The target is a bacterial 3-deoxy-8-phosphooctulonate synthase.

Target sequence: MADVLQIPAFLCRQTDLLEAAGATGKPVNVKKGQWMHPEGMRGALDKVRGAGPSEVAVTERGTFFGYGDLVVDMRAFTRLRQACDAPVIFDATHSVQQPGRGQGGASGGAREFIPSLALAAVAAGAHGLFMETHPDPDHAPSDGPNMIPLEQLDALVERAVALWALVRA

Starting minibinder sequence: SENENKFDLFLNIHVTEALTLPHLPYEPVFADDGTLVLRIDPRRSHSEMTEEEKERQRERLREWNARARERERERERERER

Structure prediction before any mutation:
């Protein structure tokens, strides 16, 4: 099966990349930049669609201007869906980043909020989730503060799927 | 549309050999960056899967695990620089 192409958030306005991805015909997921208004993502997805027959999705991964945290606007799931006419994925891993609060200026993370934010996003209309996971996140090479322990994944996903079904009934 | 009726789970898994995944009906798909994508049917339970569906799911996960080991070897080579 053809692979899904993912466009990183910091490149979400790069026309050449978006058009190249669309031309492949493969499904494309575009991550929203933290500075972007949801309605602004319409243009990015239109560039993908204009270049070929690719299915597209958009990913919410938090926005600037929290108290040292990214902020997840629960309204974004509706706004992105409406503006982009595409499924909306919630990136629970990168949404709990604390920019510049990690060791040596690296990004810190508030892992304890991943389960509640993931379930909130699903309740608010997210079509799916993105998560990074590791059996022992404290010993991961990078992004450990933002990773859910692998042993917790199954229960979280089961609850998310049940909630997804409840709110879409 | 049918895409609106599925739950999409994107997993970037930094694996050991002992991978545990949700006990739900899903179709594994691969992303270009090594992310595992599971398209989950929320209307079905795992108990409704046939043995053929379960074996296919296991086979595709073995394929993903093999790709994950190769990506880990590539990262190790890059760290030696």
């Amino acid at each position: 099966m053809a692979d899904v192409l993912q466009i990183p958030a910091f490149l979400c306005r790069q026309t050449d990349l978006l058009e190249a991805a669309g031309a492949t015909g493969k499904p494309v997921n575009v991550k929203k930049g933290q500075w972007m208004h949801p309605e602004g993502m319409r243009g990015a997805l239109d560039k993908v669609r204009g270049a070929g027959p690719s299915e597209v999705a958009v990913t919410e991964r938090g926005t600037f201007f929290g108290y040292g945290d990214l902020v997840v606007d629960m309204r974004a799931f509706t706004r992105l869906r409406q503006a982009c006419d595409a499924p909306v994925i919630f990136d629970a891993t990168h949404s709990v980043q604390q920019p510049g609060r990690g060791q040596g200026g690296a990004s810190g993370g508030a892992r304890e909020f991943i389960p509640s934010l993931a379930l909130a996003a699903v309740a608010a209309g997210a079509h799916g989730l993105f998560m990074e996971t590791h059996p022992d996140p404290d010993h991961a090479p990078s992004d450990g503060p933002n990773m859910i322990p692998l042993e917790q994944l199954d229960a979280l996903v089961e609850r998310a799927v049940a909630l997804w079904a409840l709110v879409r009934a | 549309s049918e895409n609106e009726n599925k739950f999409d789970l994107f997993l970037n898994i930094h694996v050991t050999e002992a991978l545990t995944l949700p006990h739900l009906p899903y179709e594994p798909v691969f992303a270009d960056d090594g992310t595992l994508v599971l398209r989950i049917d929320p209307r079905r339970s795992h108990s409704e899967m046939t043995e053929e569906e379960k074996e296919r799911q296991r086979e595709r996960l073995r394929e993903w695990n093999a790709r994950a080991r190769e990506r880990e070897r590539e990262r190790e080579r890059e760290r030696e620089r």

All structures and binding effects described here are inferred by computation, not observed in experiments.

## Candidate 1: positions 8, 21 and 29

The binder's Asp8, Leu21 and Val29 each change to Phe. Asp8 makes backbone hydrogen bonds with target His127 and Leu129, while Leu21 and Val29 only graze target Asp154 and Val4, respectively.

When binding is modelled, the substitutions help, and all are carried forward. Phe8 keeps the backbone bonds, Phe21 lies against target Leu153 and Asp154, and Phe29 meets target Asp3. The rings may bury more surface, but this comparison cannot divide the credit.

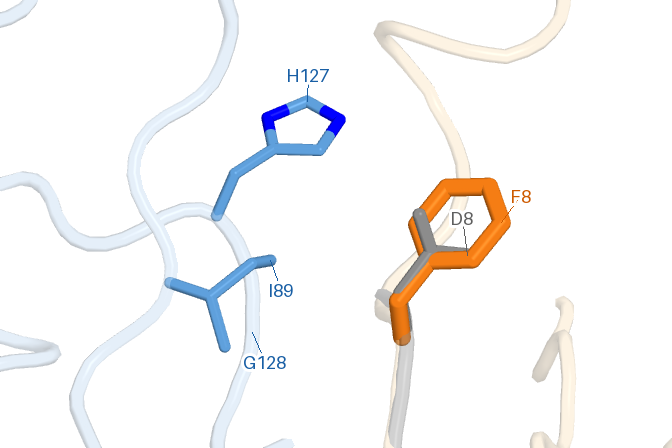
Binder Asp8 to Phe, with the old side chain in gray, the new one in orange, and target Ile89, His127 and Gly128 in blue. In every panel, a dashed line is a polar contact in that particular model; the text follows the consensus of the predictions, so the two can differ.

## Candidate 2: positions 3, 6 and 11

The binder substitutions are Asn3 to Leu, Lys6 to Ser and Leu11 to Arg. Asn3 and Lys6 sit loosely by target His127, and Leu11 packs against target Leu153.

Relative to the best design so far, this set is predicted to strongly disfavor complex formation. Leu3 reaches target Pro87, Ser6 makes little contact, and Arg11 still meets Leu153. Placing a charge against that nonpolar side chain is a plausible cost, though the other substitutions may contribute.

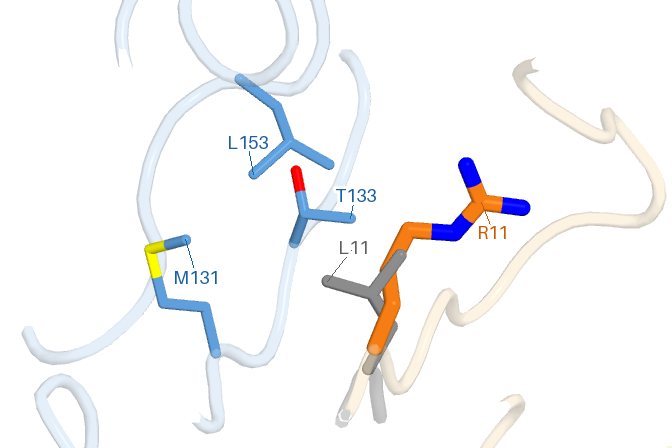
Binder Leu11 to Arg, with target Met131, Thr133 and Leu153.

## Candidate 3: position 12

The binder substitution is Asn12 to Asp. Asn12 pairs its backbone with target Met131 and Thr133 and rests against target Glu132.

The change probably makes no difference to computed binding and is not kept. Asp12 brings a negative charge close to that of Glu132, but preserves the pairing and touches target Phe130. The backbone bonds may matter more here than the side chain's charge.

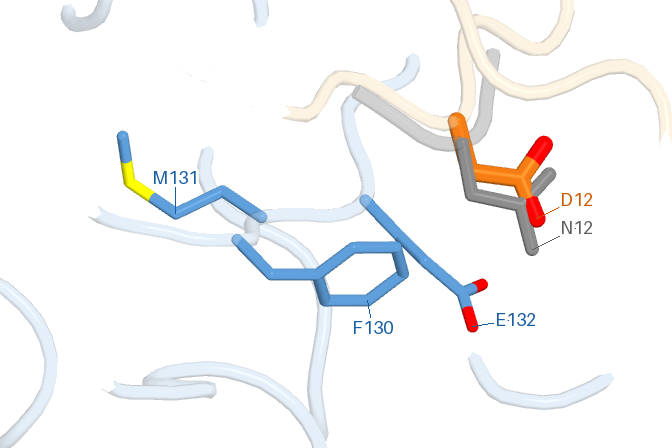
Binder Asn12 to Asp, with target Phe130, Met131 and Glu132.

## Candidate 4: position 19

Leu19 to Pro alters a binder loop residue that has no consistent contact with the target.

Evaluated computationally, the substitution helps binding, and it is carried forward. Pro19 nestles against target Leu150 and Leu153. Its ring offers nonpolar surface to these helical leucines and also restricts the backbone, so it may steady the loop as well as add packing.

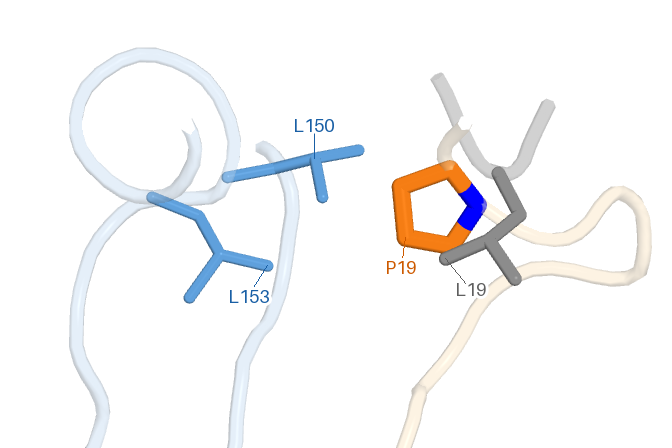
Binder Leu19 to Pro, with target Leu150 and Leu153.

## Candidate 5: position 7

Phe7 to Ser falls in the binder's first strand. Phe7 sits among target Val122, His127, Gly128, Leu129, Val161 and Trp164.

Against the best design so far, complex formation appears far less favorable in the model. Ser7 only brushes Trp164, and the binder shifts its pose. New polar contacts, including a salt bridge from binder Lys6 to target Asp85, do not compensate. A small polar side chain probably leaves this largely hydrophobic pocket unfilled.

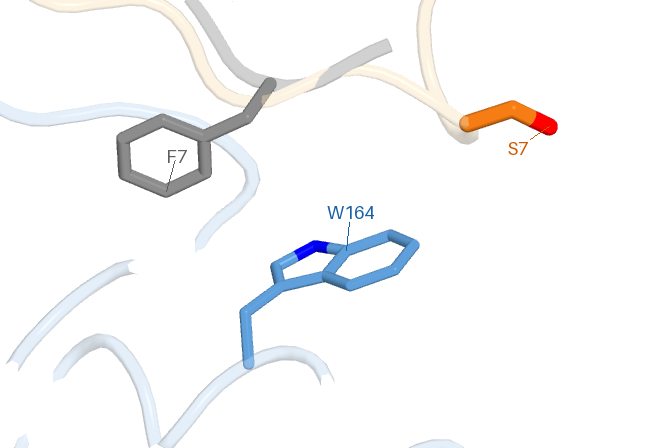
Binder Phe7 to Ser beside target Trp164, with the old binder laid onto the new pose.

## Candidate 6: positions 4, 10 and 42

The binder takes Glu4 to Asn, Phe10 to Met and Pro42 to Val. Glu4 forms a salt bridge with target Arg81, Phe10 covers target Gln6, Ile89 and Phe130, and Pro42 touches target Trp164.

Together they are expected to impair binding. Asn4 loses the salt bridge, while Met10 and Val42 retain their predecessors' partners. The missing charge, the loss of a flat aromatic face or a looser loop could each be responsible.

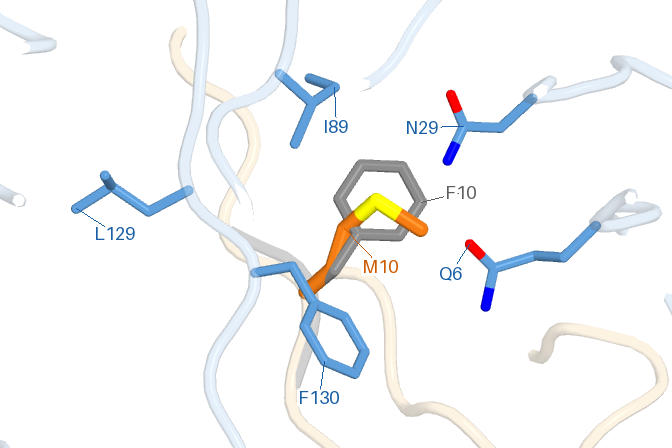
Binder Phe10 to Met, with target Gln6, Asn29, Ile89, Leu129 and Phe130.

## Candidate 7: position 11

Leu11 to Phe enlarges the binder side chain that rests on target Leu153.

When binding is computed, the substitution hurts. Phe11 touches target Met131 as well as Leu153, but binder residues 3, 6 and 8 lose contacts with target His127. The ring may be too bulky for the strand to sit as before, suggesting that shape matters here as well as hydrophobicity.

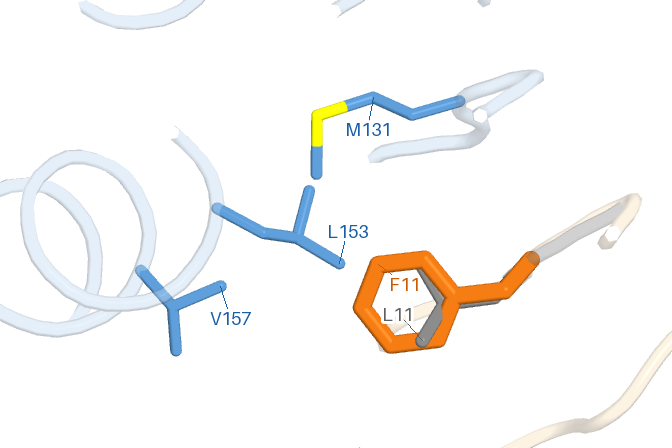
Binder Leu11 to Phe, with target Met131, Leu153 and Val157.

## Candidate 8: position 29

Phe29 to Val restores a starting residue in the binder's second strand, where the ring lies against target Asp3.

Compared with the best design so far, the reversal is predicted to disfavor the complex. Val29 still reaches Asp3, although contacts with target His127 are lost elsewhere. This isolates a benefit from Phe29, perhaps because its broader side chain covers more of the target's N-terminal segment.

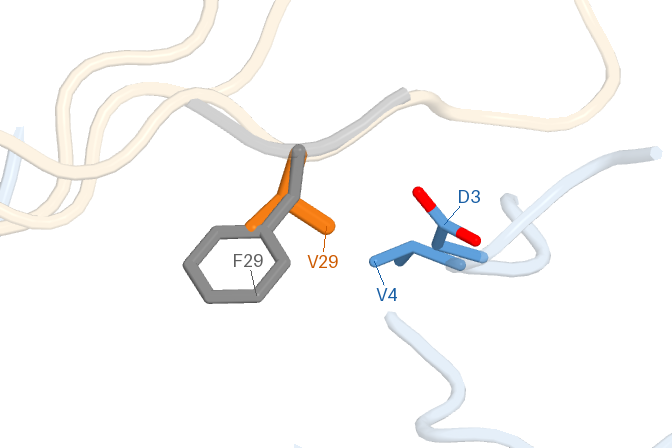
Binder Phe29 to Val, with target Asp3 and Val4.

## Candidate 9: positions 13, 30 and 32

The binder substitutions are Ile13 to Leu, Phe30 to Glu and Asp32 to Ser. Ile13 touches target Thr133, and the Phe30 backbone pairs with target Asp3 and Val4. Asp32 hydrogen-bonds to the target backbone at Val4 and Gln6 and leans on target Leu5.

The set probably leaves modelled binding unchanged and is not kept. All of those contacts survive. Many run through the backbone, which may explain why such different side chains are tolerated.

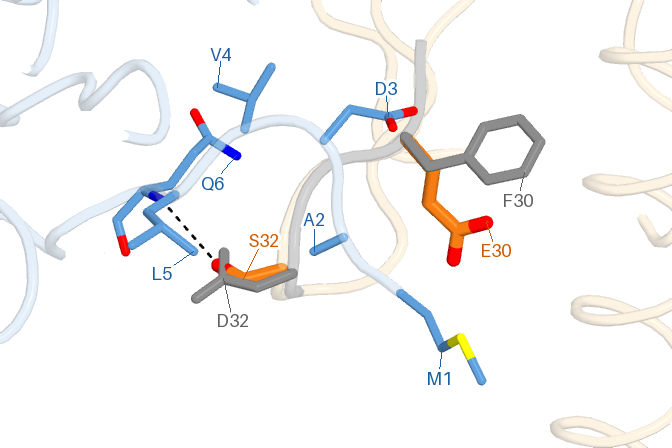
Binder Asp32 to Ser and Phe30 to Glu, with target Met1 through Gln6.

## Candidate 10: positions 6, 23 and 32

This candidate combines Lys6 to Asp, His23 to Lys and Asp32 to Gly in the binder. The Lys6 backbone bonds to target His127, His23 grazes target Glu158, and Asp32 engages target Val4, Leu5 and Gln6.

In the computed evaluation, the combination hurts binding. Asp6 loses the His127 bond, Lys23 remains marginal, and Gly32 keeps only the Val4 pairing. Glycine's flexibility and missing side chain may loosen that loop, but its effect is not isolated.

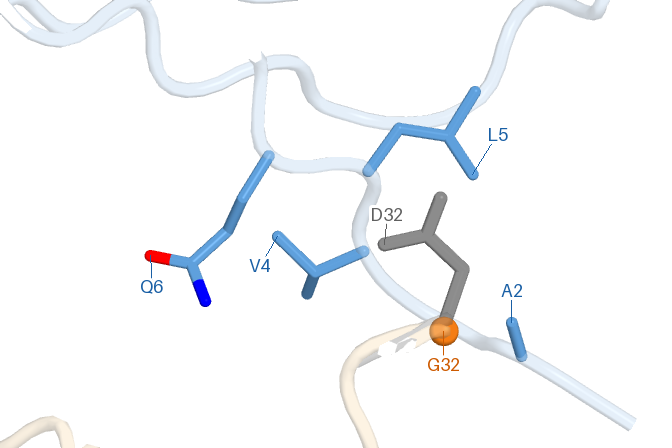
Binder Asp32 to Gly, with target Ala2, Val4, Leu5 and Gln6.

## Candidate 11: position 6

Lys6 to Tyr changes the binder loop residue whose backbone bonds to target His127.

Relative to the best design so far, predicted complex formation seems unaffected, and Lys6 stays. Tyr6 only skims target His127 and Trp164, and binder residues 3 and 8 also lose His127 contacts. Those contacts therefore look dispensable, so their loss alone is a weak explanation for the earlier setbacks.

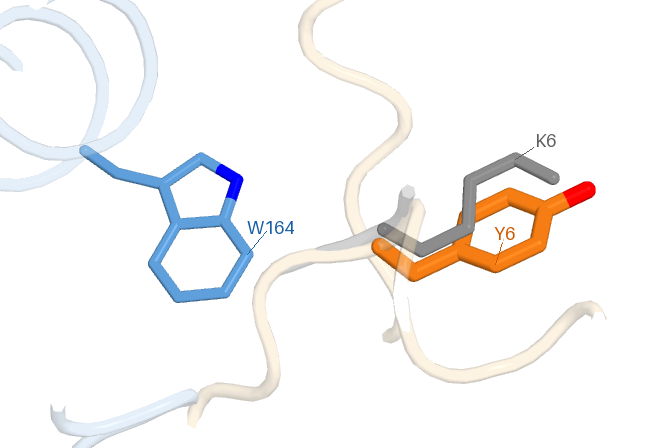
Binder Lys6 to Tyr, with target Trp164.

## Candidate 12: position 7

Phe7 to Thr replaces the binder ring seated in the pocket lined by target Val122, Leu129, Val161 and Trp164.

The substitution is expected to impair binding severely. Thr7 touches Trp164 and hydrogen-bonds to the backbone of target His127, but gives up the rest of the pocket. As with serine, a small hydroxyl-bearing side chain seems unable to replace a buried aromatic ring.

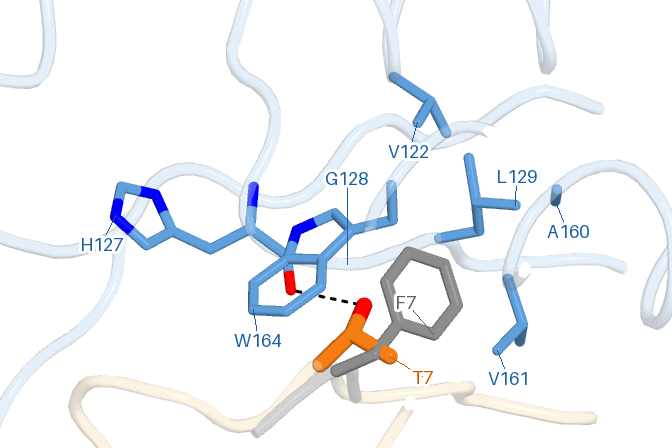
Binder Phe7 to Thr, with target Val122, His127, Leu129, Val161, Trp164 and their neighbors.

## Candidate 13: positions 9, 11 and 67

The binder takes Leu9 to Trp, Leu11 to Glu and Arg67 to Phe. Leu9 contacts target Leu129 and Val157, Leu11 contacts target Leu153, and Arg67 bonds to the backbone of target Met1.

When modelled, the set hurts binding greatly. Trp9 additionally reaches target Met131, Leu153 and Leu156, whereas Glu11 has only glancing contact and Phe67 has no steady partner. Charge at position 11 is again a suspect, although crowding by tryptophan or the lost hydrogen bond could also matter.

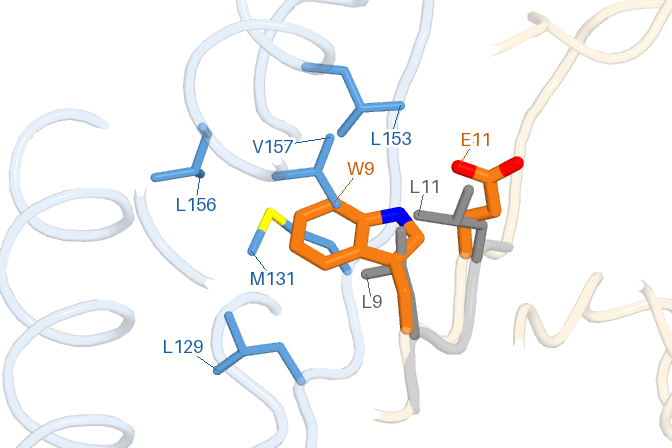
Binder Leu9 to Trp and Leu11 to Glu, with target Leu129, Met131, Leu153, Leu156 and Val157.

## Candidate 14: position 9

Leu9 to Val shortens the binder side chain lying against target Leu129 and Val157.

This probably makes no difference to predicted binding, and Leu9 stays. Val9 keeps only Val157, while binder Phe7 gains target Ala160 and binder Leu11 gains target Met131. The neighbors may make up for the lost packing.

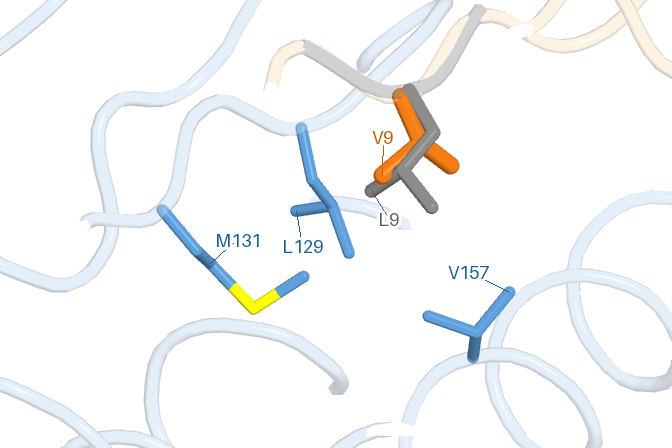
Binder Leu9 to Val, with target Leu129, Met131 and Val157.

## Candidate 15: position 12

Asn12 to Asp returns, now in a binder carrying Pro19. Asn12 touches target Phe130 and Glu132 and pairs with the backbone of target Met131 and Thr133.

The computed substitution neither helps nor hurts binding, and Asn12 stays. Asp12 holds the same contacts despite the like charge on Glu132, again suggesting that this position works mainly through its backbone.

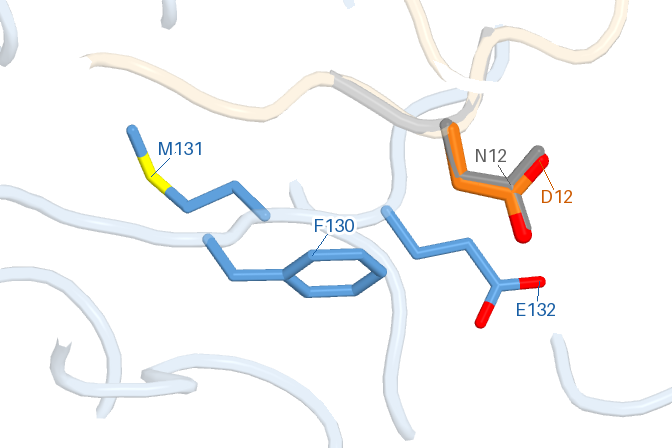
Binder Asn12 to Asp, beside target Phe130, Met131 and Glu132.

## Candidate 16: position 25

Pro25 to Ala lies in the binder's second strand, at a position without a lasting target contact.

Relative to the best design so far, it is predicted to favor complex formation, and it is carried forward. Ala25 has no steady partner either, and the salt bridge from binder Glu4 to target Arg81 disappears, so the contacts do not explain the gain. Alanine restores a backbone NH and may suit the strand better than proline.

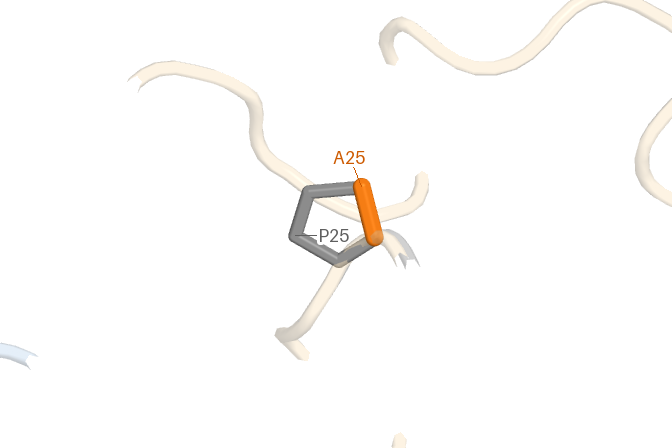
Binder Pro25 to Ala, with no target residue near enough to draw.

## Candidate 17: positions 8, 10 and 30

Binder Phe8, Phe10 and Phe30 each change to Tyr. All pair with the target backbone; Phe8 also rests on target His127, and Phe10 on target Gln6, Asn29, Ile89 and Phe130.

The substitutions are expected to impair binding. Backbone pairing persists, Tyr10 keeps the same partners and Tyr30 adds target Ala2. However, Tyr8 no longer packs against His127, and binder Pro19 loses target Leu153. Burying a hydroxyl without a hydrogen-bond partner may be costly, but no single position can be blamed.

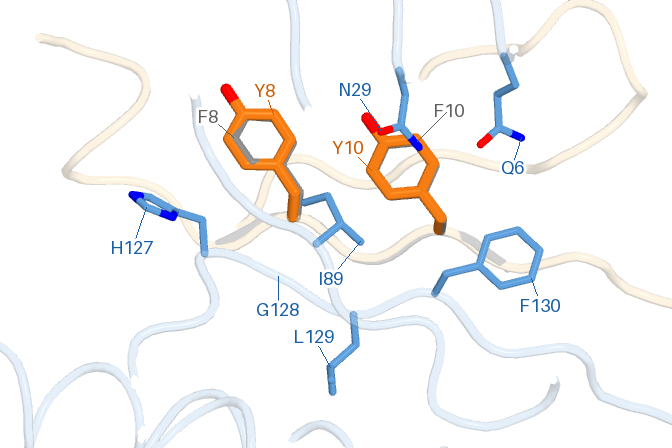
Binder Phe10 to Tyr and Phe8 to Tyr, with target Gln6, Asn29, Ile89 and His127 through Phe130.

## Candidate 18: position 33

Asp33 to Asn removes the charge from a binder loop residue that hydrogen-bonds to target Gln6.

Modelling finds that it neither helps nor hurts binding, and it is not kept. Asn33 and binder Phe10 both let go of Gln6, while binder Asp32 gains hydrogen bonds to it, which may offset the loss.

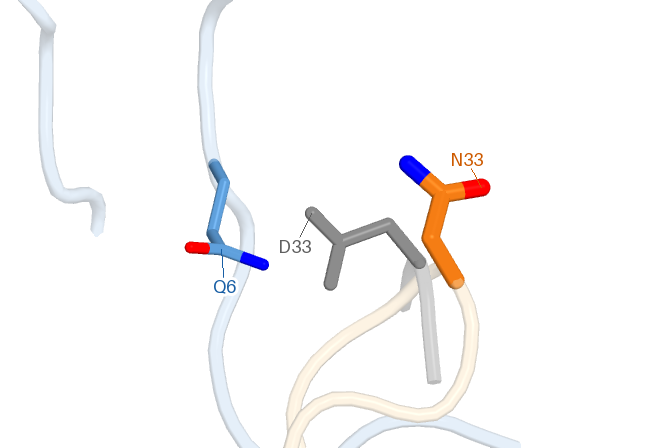
Binder Asp33 to Asn, with target Gln6.

## What the target wants from a binder

The best design overall is candidate 16, predicted to bind far better than the start. It carries Asp8 to Phe, Leu19 to Pro, Leu21 to Phe, Pro25 to Ala and Val29 to Phe.

Final sequence: SENENKFFLFLNIHVTEAPTFPHLAYEPFFADDGTLVLRIDPRRSHSEMTEEEKERQRERLREWNARARERERERERERER

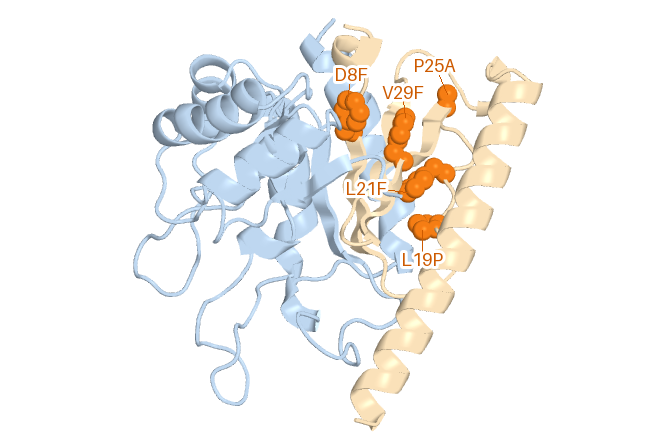
The whole final complex, with the target in pale blue, the binder in pale orange and side chains that differ from the start as orange spheres.

The predictions favor a binder held by backbone pairing in two places: binder residues 8 to 14 along target His127 to Thr133, and binder residues 30 and 32 along target Asp3 and Val4. On that framework, the clearest preference is for Phe at binder position 7, filling the pocket beside target Trp164. Medium aliphatic side chains suit the nearby hydrophobic surface, with Leu at binder position 11 and Leu or Val at 9.

Further out, the predictions favor binder Pro19 against target Leu150 and Leu153, binder Phe29 over target Asp3, and Ala rather than Pro at binder position 25. Phe at binder positions 8, 10 and 21 is supported only by combined substitutions. Binder positions 6, 12, 13, 30, 32 and 33 tolerate at least some change.

The predictions argue against small polar residues at binder position 7 and against Phe at 11. Less certainly, because other substitutions accompany them, they also discourage a charge at 11, Gly at 32, and Tyr at 8, 10 and 30 together.